Biochemist: A tryptophan on a loop marks the aromatic site on our target, a bacterial cupin. The target sequence is: MPRQPHSTAPNAAVFGAQPPEPATYRLDDDGRTPNSRWPVLHYRSTSAGPIDPAVCERRFAANGWPPQWRGGVFDFHHYHSVSHEALAIHAGAARLMLGGEAGRIVEVAAGDVLVLPAGTGHCRLGASADFALAAAYPPDQQHWDLCRPGETDPVAARARIAALGVPASDPVTGQTGGLLVHWR

The starting minibinder is: LIKEAFKKLKYIFETNTDLSDKDYFFIYRDLDTIYNRLVNDGDDSEEDKELIEEIKELMKKVKKHL

Folding the sequences together gives this model.
Amino acid sequence: MPRQPHSTAPNAAVFGAQPPEPATYRLDDDGRTPNSRWPVLHYRSTSAGPIDPAVCERRFAANGWPPQWRGGVFDFHHYHSVSHEALAIHAGAARLMLGGEAGRIVEVAAGDVLVLPAGTGHCRLGASADFALAAAYPPDQQHWDLCRPGETDPVAARARIAALGVPASDPVTGQTGGLLVHWR
Amino acid sequence: LIKEAFKKLKYIFETNTDLSDKDYFFIYRDLDTIYNRLVNDGDDSEEDKELIEEIKELMKKVKKHL
């Protein structure tokens, strides 16, 4: 009698009970974009199709990262020097440049979460028309700044980034795993 | 719908003298959203082409505040 009949994973495995281990991307300070000593975490979905953004936001809130806004990623390079950022892709797909103009191209799609430590450069290179995300920050970091490579003073920005500690929780995995393991 | 959203965003940007950094961020976000909808889902009408250019020009102005 086959006992593996049908266990279909939920369409939002990243937002399910057992999130996958994230891919990690270490992005060096390139002199214009500070980036972080900590890696970007990329939780890749095993499911396809759009997700209700309220589901993403409830997961972030439950894990101690209050959601703040919905939108996309701007088409010019920027970073935040006073806030770590979680991005839940709930629709479509995009190609993002992370870590500055010569950084790393990362493809994201609905169901993915990116966790960006403060200082991480990011820029949309291209996206489907329906590309959309929900954004959240740690509770004391919702007053994010917008910094631009080549305009923001990188010495001051590095100091602000270095002053931020590891958050109390991961926006996807909560009280164990995720950034609590990888941001050391 | 896109034209009405654009006129509202333009009005907010052009008539307010005390917009915050966050206000400029969200105006740009909304302009970017309607721009991409129009470019991907609009038709080849001269009206749509003109609106695309108007949105692009406003986005340039808003971006200077970012």
């Amino acid at each position: 009698m086959p006992r593996q009949p049908h266990s279909t994973a939920p369409n939002a495995a990243v937002f399910g009970a057992q999130p996958p281990e994230p891919a990690t991307y270490r992005l060096d300070d390139d002199g214009r974009t500070p980036n972080s000593r900590w890696p970007v975490l990329h939780y890749r979905s095993t499911s396809a199709g759009p997700i209700d953004p309220a589901v993403c936001e409830r997961r972030f809130a439950a894990n101690g990262w209050p959601p703040q806004w919905r939108g996309g990623v701007f088409d010019f390079h920027h970073y935040h020097s006073v806030s770590h950022e979680a991005l839940a892709i709930h629709a479509g797909a995009a190609r993002l440049m992370l870590g500055g103009e010569a950084g790393r191209i990362v493809e994201v799609a609905a169901g993915d979460v990116l966790v960006l430590p403060a200082g991480t450069g990011h820029c949309r290179l291209g996206a489907s028309a329906d590309f959309a995300l929900a954004a959240a920050y740690p509770p004391d970091q919702q007053h994010w700044d917008l910094c631009r490579p080549g305009e923001t003073d990188p010495v001051a920005a590095r100091a602000r980034i270095a002053a931020l500690g590891v958050p109390a929780s991961d926006p996807v995995t909560g009280q164990t795993g995720g950034l609590l393991v990888h941001w050391r | 719908l896109i034209k009405e959203a654009f006129k509202k965003l333009k009005y907010i940007f052009e008539t307010n003298t005390d917009l915050s950094d966050k206000d400029y961020f969200f105006i740009y976000r909304d302009l970017d959203t309607i721009y991409n909808r129009l470019v991907n889902d609009g038709d080849d009408s001269e009206e749509d082409k003109e609106l695309i250019e108007e949105i692009k020009e406003l986005m340039k102005k808003v971006k200077k505040h970012l």

How do they meet?

Structural biologist: Every structure and binding outcome here is computed rather than measured. The binder's second helix lies against target Trp144, Trp69, Phe74 and Phe76, while its third helix and tail also reach Phe76. All mutations are in the binder, and the starting sequence is our first working design.

Biochemist: What is your verdict on Tyr28Lys+Lys63His: help, hindrance or neither?

Structural biologist: A large predicted hindrance. Tyr28, on helix two, rests against target Phe74 and Phe76 and hydrogen-bonds to Asp75; Lys63, on helix three, also meets Phe76. The variant cannot be placed reliably. Losing the aromatic ring may matter, but neither mutation is isolated.

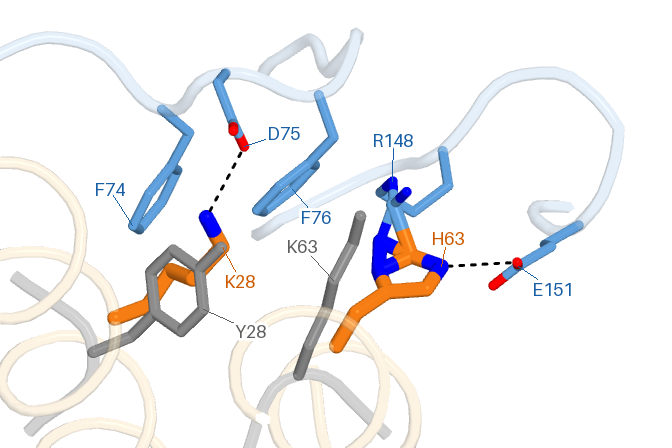
Tyr28Lys+Lys63His near target Phe74, Asp75 and Phe76, with old side chains gray, new ones orange and target residues blue. The close-ups each come from a single predicted structure, whose polar contacts are dashed; the description keeps to bonds found in a majority of the models.

Biochemist: My colleague wonders whether Asn36Thr+Leu66Ile binds more strongly or more poorly. Your opinion?

Structural biologist: Far more poorly, by prediction. Asn36, on helix two, only grazes target Arg124, and the terminal Leu66 leans on target Phe76. No dependable arrangement emerges afterward. Both replacements branch near the backbone, which might disturb the helix or its packing.

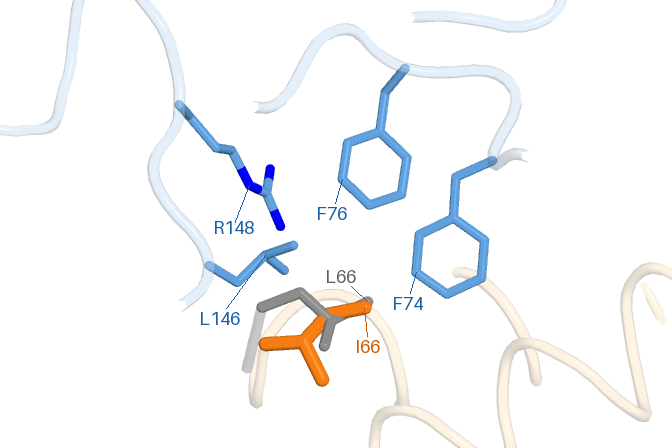
Leu66Ile beside target Phe74, Phe76 and Leu146.

Biochemist: Does Lys22Leu+Leu66Met raise, lower or preserve binding?

Structural biologist: It lowers predicted binding. Position 22, on helix two, keeps touching target Trp144, and Met66 adds target Phe74 and Leu146 to Phe76. However, binder Phe25 loses Leu146, so the new packing may come at the expense of the old.

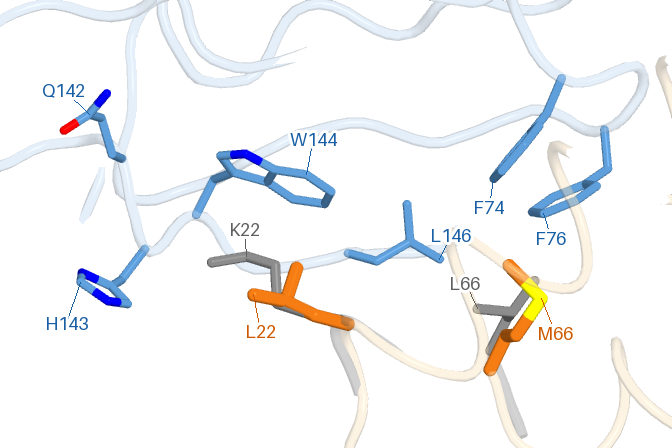
Lys22Leu+Leu66Met with target Phe74, Phe76, Trp144 and Leu146.

Biochemist: Where does Lys22Glu+Leu66His stand relative to the working design?

Structural biologist: Far behind in predicted binding. Lys22 and Leu66 lie against target Trp144 and Phe76 respectively, but their replacements' contacts are uncertain. Plausibly, an aromatic face prefers lysine's long, positive side chain to glutamate, and histidine is too polar to replace leucine.

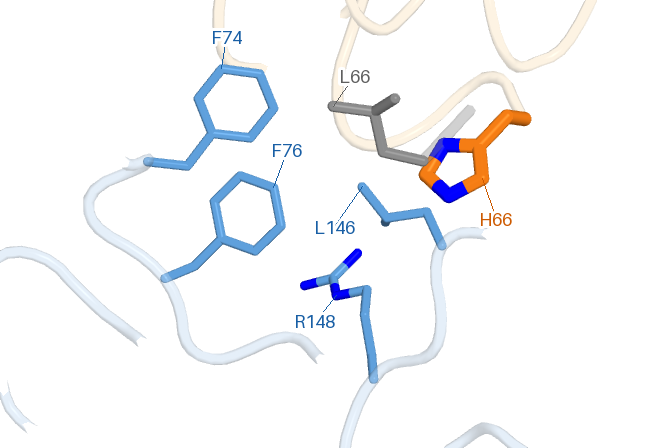
Leu66His laid onto the earlier design's pose, near target Phe76 and Leu146.

Biochemist: Is Lys22Arg+Leu66Val a help, a hindrance or neither?

Structural biologist: A major hindrance, as modelled. Arg22 retains target Trp144 and adds a hydrogen bond to the Gln142 backbone; Val66 retains target Phe76 and adds Leu146. These contacts do not explain the decline.

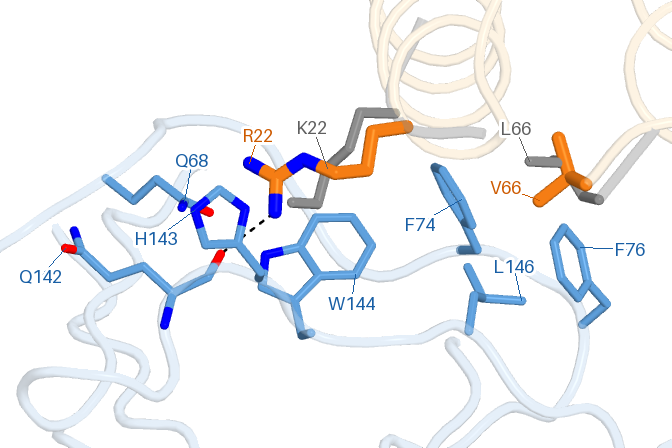
Lys22Arg+Leu66Val with target Phe76, Gln142, Trp144 and Leu146.

Biochemist: Would you expect Phe25Leu+Lys63Ser to bind more tightly or more weakly?

Structural biologist: Much more weakly, the prediction says. Phe25, on helix two, nestles among target Trp69, Phe74, Trp144 and Leu146, while Lys63 meets target Phe76. The variant has no trustworthy placement; perhaps the smaller side chains leave this hydrophobic surface poorly filled.

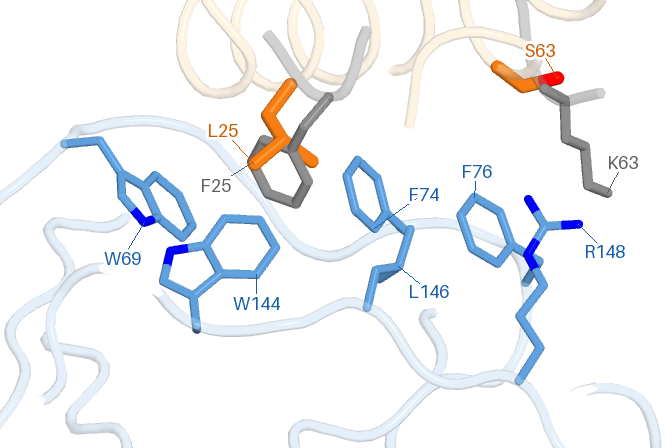
Phe25Leu+Lys63Ser among target Trp69, Phe74, Phe76 and Trp144.

Biochemist: Tell me whether Phe26Ile+Arg29Lys raises, lowers or preserves binding.

Structural biologist: It sharply lowers computed binding. On helix two, Phe26 touches target Trp69, and Arg29 lies along target Gly71 and Phe74, hydrogen-bonding to the Arg70 backbone. The new contacts are unresolved. Both mutations remove flat groups that may suit this surface.

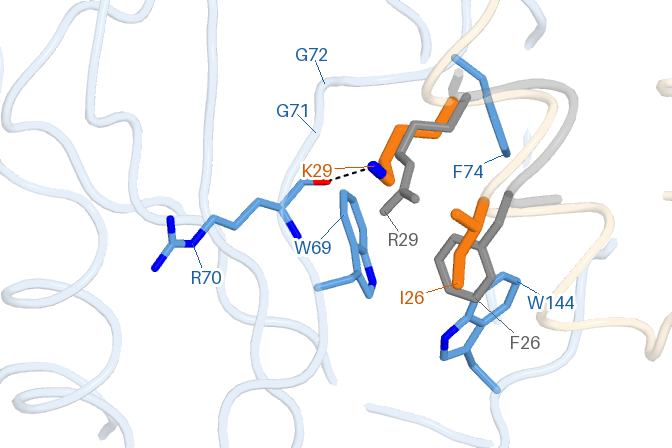
Phe26Ile+Arg29Lys near target Trp69, Arg70, Gly71 and Phe74.

Biochemist: Where would you place Phe26Val+Leu66Tyr?

Structural biologist: Far behind the working design in the predictions. Phe26 and Leu66 cover target Trp69 and Phe76 respectively, and without them no convincing complex appears. Valine may reach too little of Trp69, though the tyrosine could also contribute.

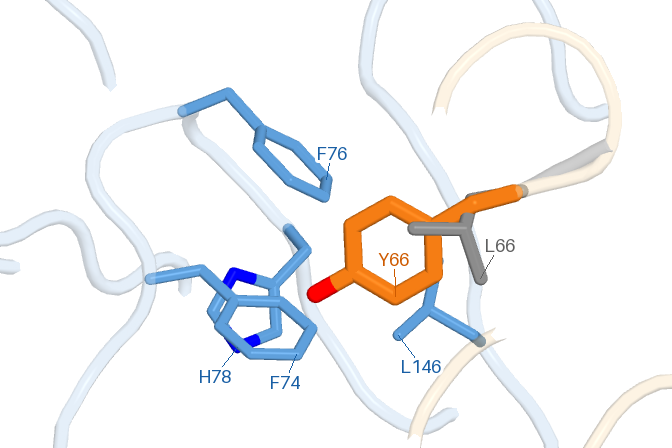
Leu66Tyr laid onto the earlier design's pose, near target Phe74, Phe76 and Leu146.

Biochemist: Your verdict on Lys63Gln+Leu66Trp?

Structural biologist: A predicted hindrance. Gln63 keeps target Phe76 and meets Arg148 without lysine's like charge. Trp66 extends the tail's contact from target Phe76 to Phe74 and Leu146. That looks favorable, so the contacts leave the loss unexplained.

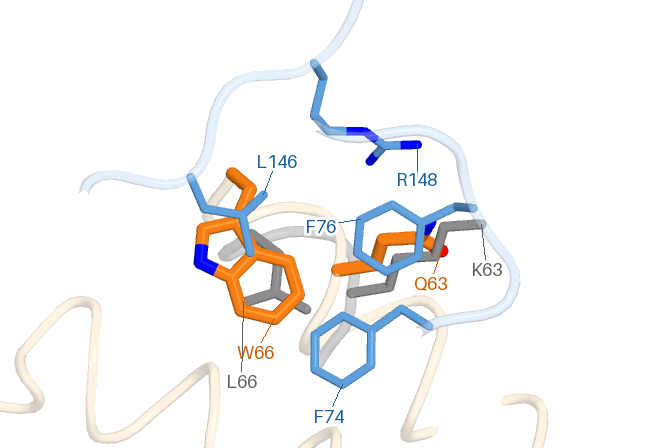
Lys63Gln+Leu66Trp with target Phe74, Phe76, Leu146 and Arg148.

Biochemist: My colleague asks whether Phe25Tyr+Lys63Glu binds better or worse. What do you think?

Structural biologist: Far worse, as computed. Phe25's aromatic contacts and Lys63's contact with target Phe76 give way to an uncertain arrangement. Glutamate might attract target Arg148, but burying tyrosine's hydroxyl could be costly.

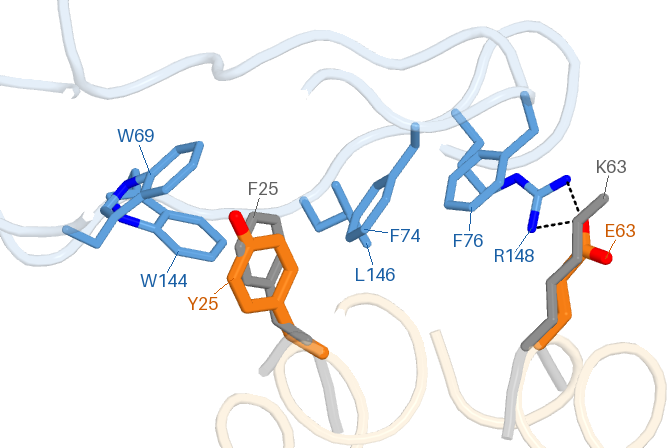
Phe25Tyr+Lys63Glu near target Trp69, Phe76, Trp144 and Arg148.

Biochemist: Does Tyr35Glu+Met59Lys raise, lower or preserve binding?

Structural biologist: It raises predicted binding, and this becomes the working design. Neither original residue touches the target consistently. Lys59, on helix three, now forms a salt bridge with target Asp75, though it approaches positive Arg124; Glu35, on helix two, sits near the similarly charged Asp75. The bridge may outweigh those repulsions, but the gain belongs to the pair.

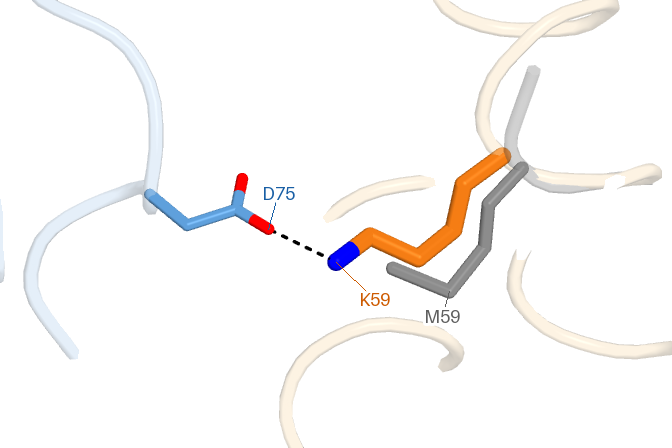
Met59Lys beside target Asp75.

Biochemist: Where does Tyr11Asp+Asp41Ala stand against that working design?

Structural biologist: Ahead in predicted binding, so both mutations carry forward. Position 11, on helix one, has no stable target contact either way. Asp41, on helix two, rests on target Ala129, which Ala41 merely brushes. The contacts offer no clear reason; an effect on the binder's own fold is possible.

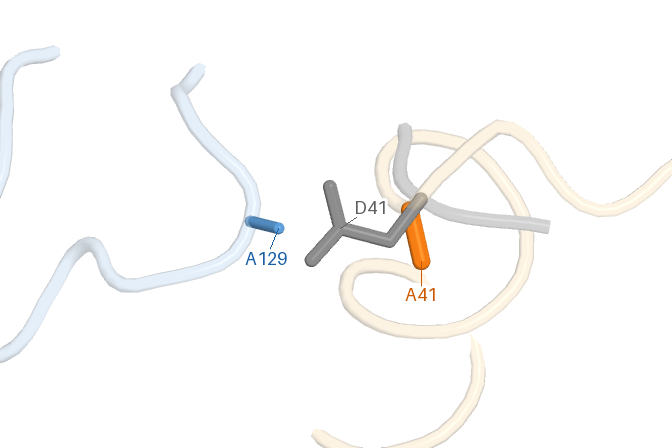
Asp41Ala beside target Ala129.

Biochemist: Is Lys22Met+Phe26Met a help, a hindrance or neither?

Structural biologist: A hindrance in the model. Where Lys22 lies against target Trp144, Met22 only skims it and Gln68. Met26 gives up target Trp69, and binder Phe25 loses target Leu146. Hydrophobicity alone apparently cannot maintain this packing.

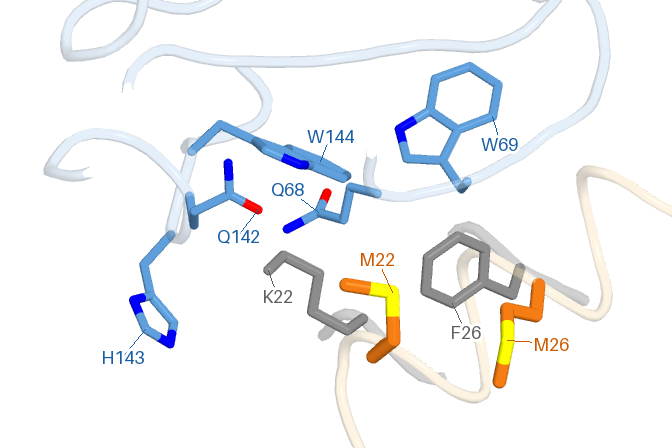
Lys22Met+Phe26Met with target Gln68, Trp69 and Trp144.

Biochemist: In your opinion, does Asp32Lys+Lys59Ser bind more strongly or more poorly?

Structural biologist: It is expected to bind far more poorly. Asp32, on helix two, forms a salt bridge with target Arg124, as Lys59 does with target Asp75. The variant finds no reliable fit, plausibly because it dismantles this complementary charge pattern.

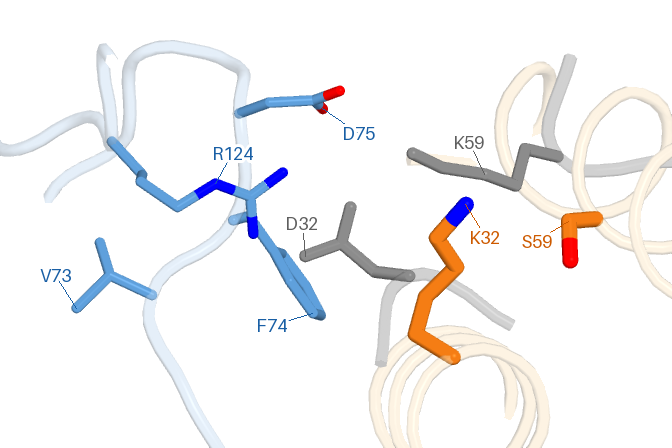
Asp32Lys+Lys59Ser near target Asp75 and Arg124.

Biochemist: Does Lys63Asn+Leu66Tyr raise, lower or preserve binding?

Structural biologist: It greatly lowers modelled binding. Position 63 trades packing against target Phe76 and Arg148 for a hydrogen bond to Arg148. Position 66 keeps target Leu146 but exchanges Phe76 for Arg148, and binder Phe25 loses Leu146. Withdrawing from Phe76 may cost more than the hydrogen bond returns.

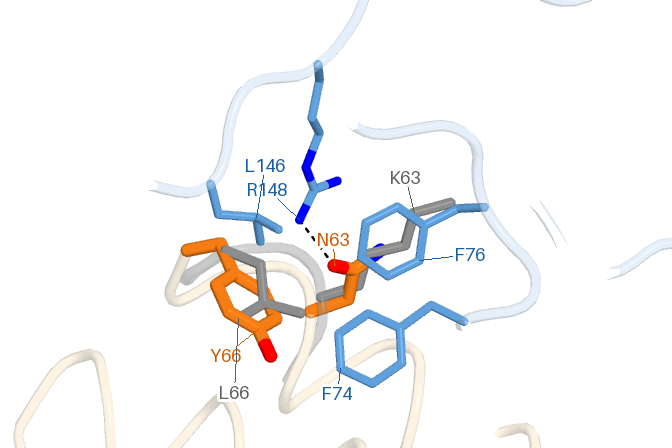
Lys63Asn+Leu66Tyr with target Phe76, Leu146 and Arg148.

Biochemist: Where does Lys22Arg+Phe25Tyr stand?

Structural biologist: Far behind the working design, by prediction. Arg22 leaves target Trp144 to hydrogen-bond with Gln68 and the Gln142 backbone. Tyr25 keeps target Phe74, Trp144 and Leu146 but loses Trp69, and binder Lys63 stops packing against target Arg148. Polar contacts again seem a poor exchange for aromatic ones.

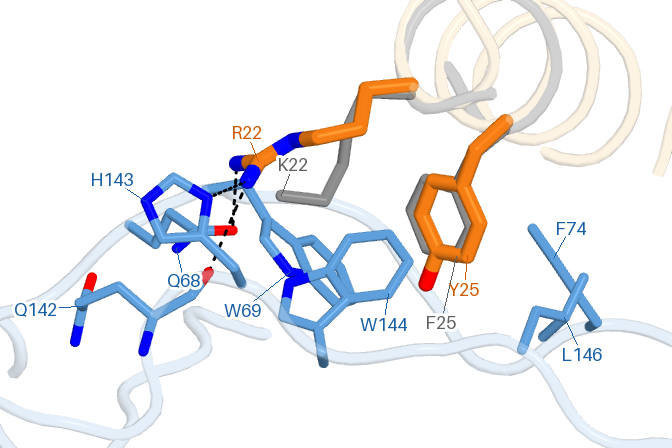
Lys22Arg+Phe25Tyr near target Gln68, Trp69, Gln142 and Trp144.

Biochemist: Which design is best overall?

Structural biologist: The one carrying Tyr11Asp+Tyr35Glu+Asp41Ala+Met59Lys. It is predicted to bind far better than the start, with a confidently modelled interface. Its sequence is: LIKEAFKKLKDIFETNTDLSDKDYFFIYRDLDTIENRLVNAGDDSEEDKELIEEIKELKKKVKKHL

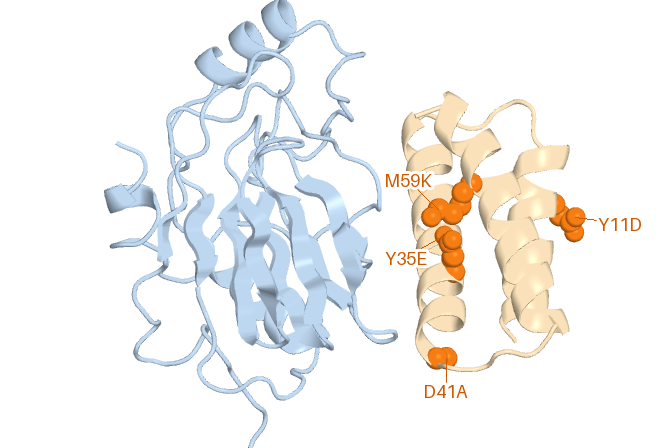
The final complex, with the target pale blue, the binder pale orange and side chains that differ from the start as orange spheres.

Biochemist: So what does this target want from a binder?

Structural biologist: The predictions favor an aromatic face on helix two: Phe25 among target Trp69, Phe74, Trp144 and Leu146, Phe26 against Trp69, and Tyr28 across Phe74 and Phe76. Around it, they favor binder Lys22 on target Trp144, Arg29 reaching the target's Arg70 backbone, and binder Lys63 and Leu66 covering Phe76.

They also favor complementary charges, with binder Asp32 facing target Arg124 and binder Lys59 facing target Asp75. Binder Asn36 and Asn40 add hydrogen bonds to the target backbone at Ser128 and Ala127.

They disfavor shrinking the aromatic residues, adding a hydroxyl at position 25, breaking the salt bridges, or trading packing for hydrogen bonds. Because the mutations come in pairs, each single-position preference is an inference. The predicted gains come from changing positions with little or no initial target contact while leaving the aromatic core intact.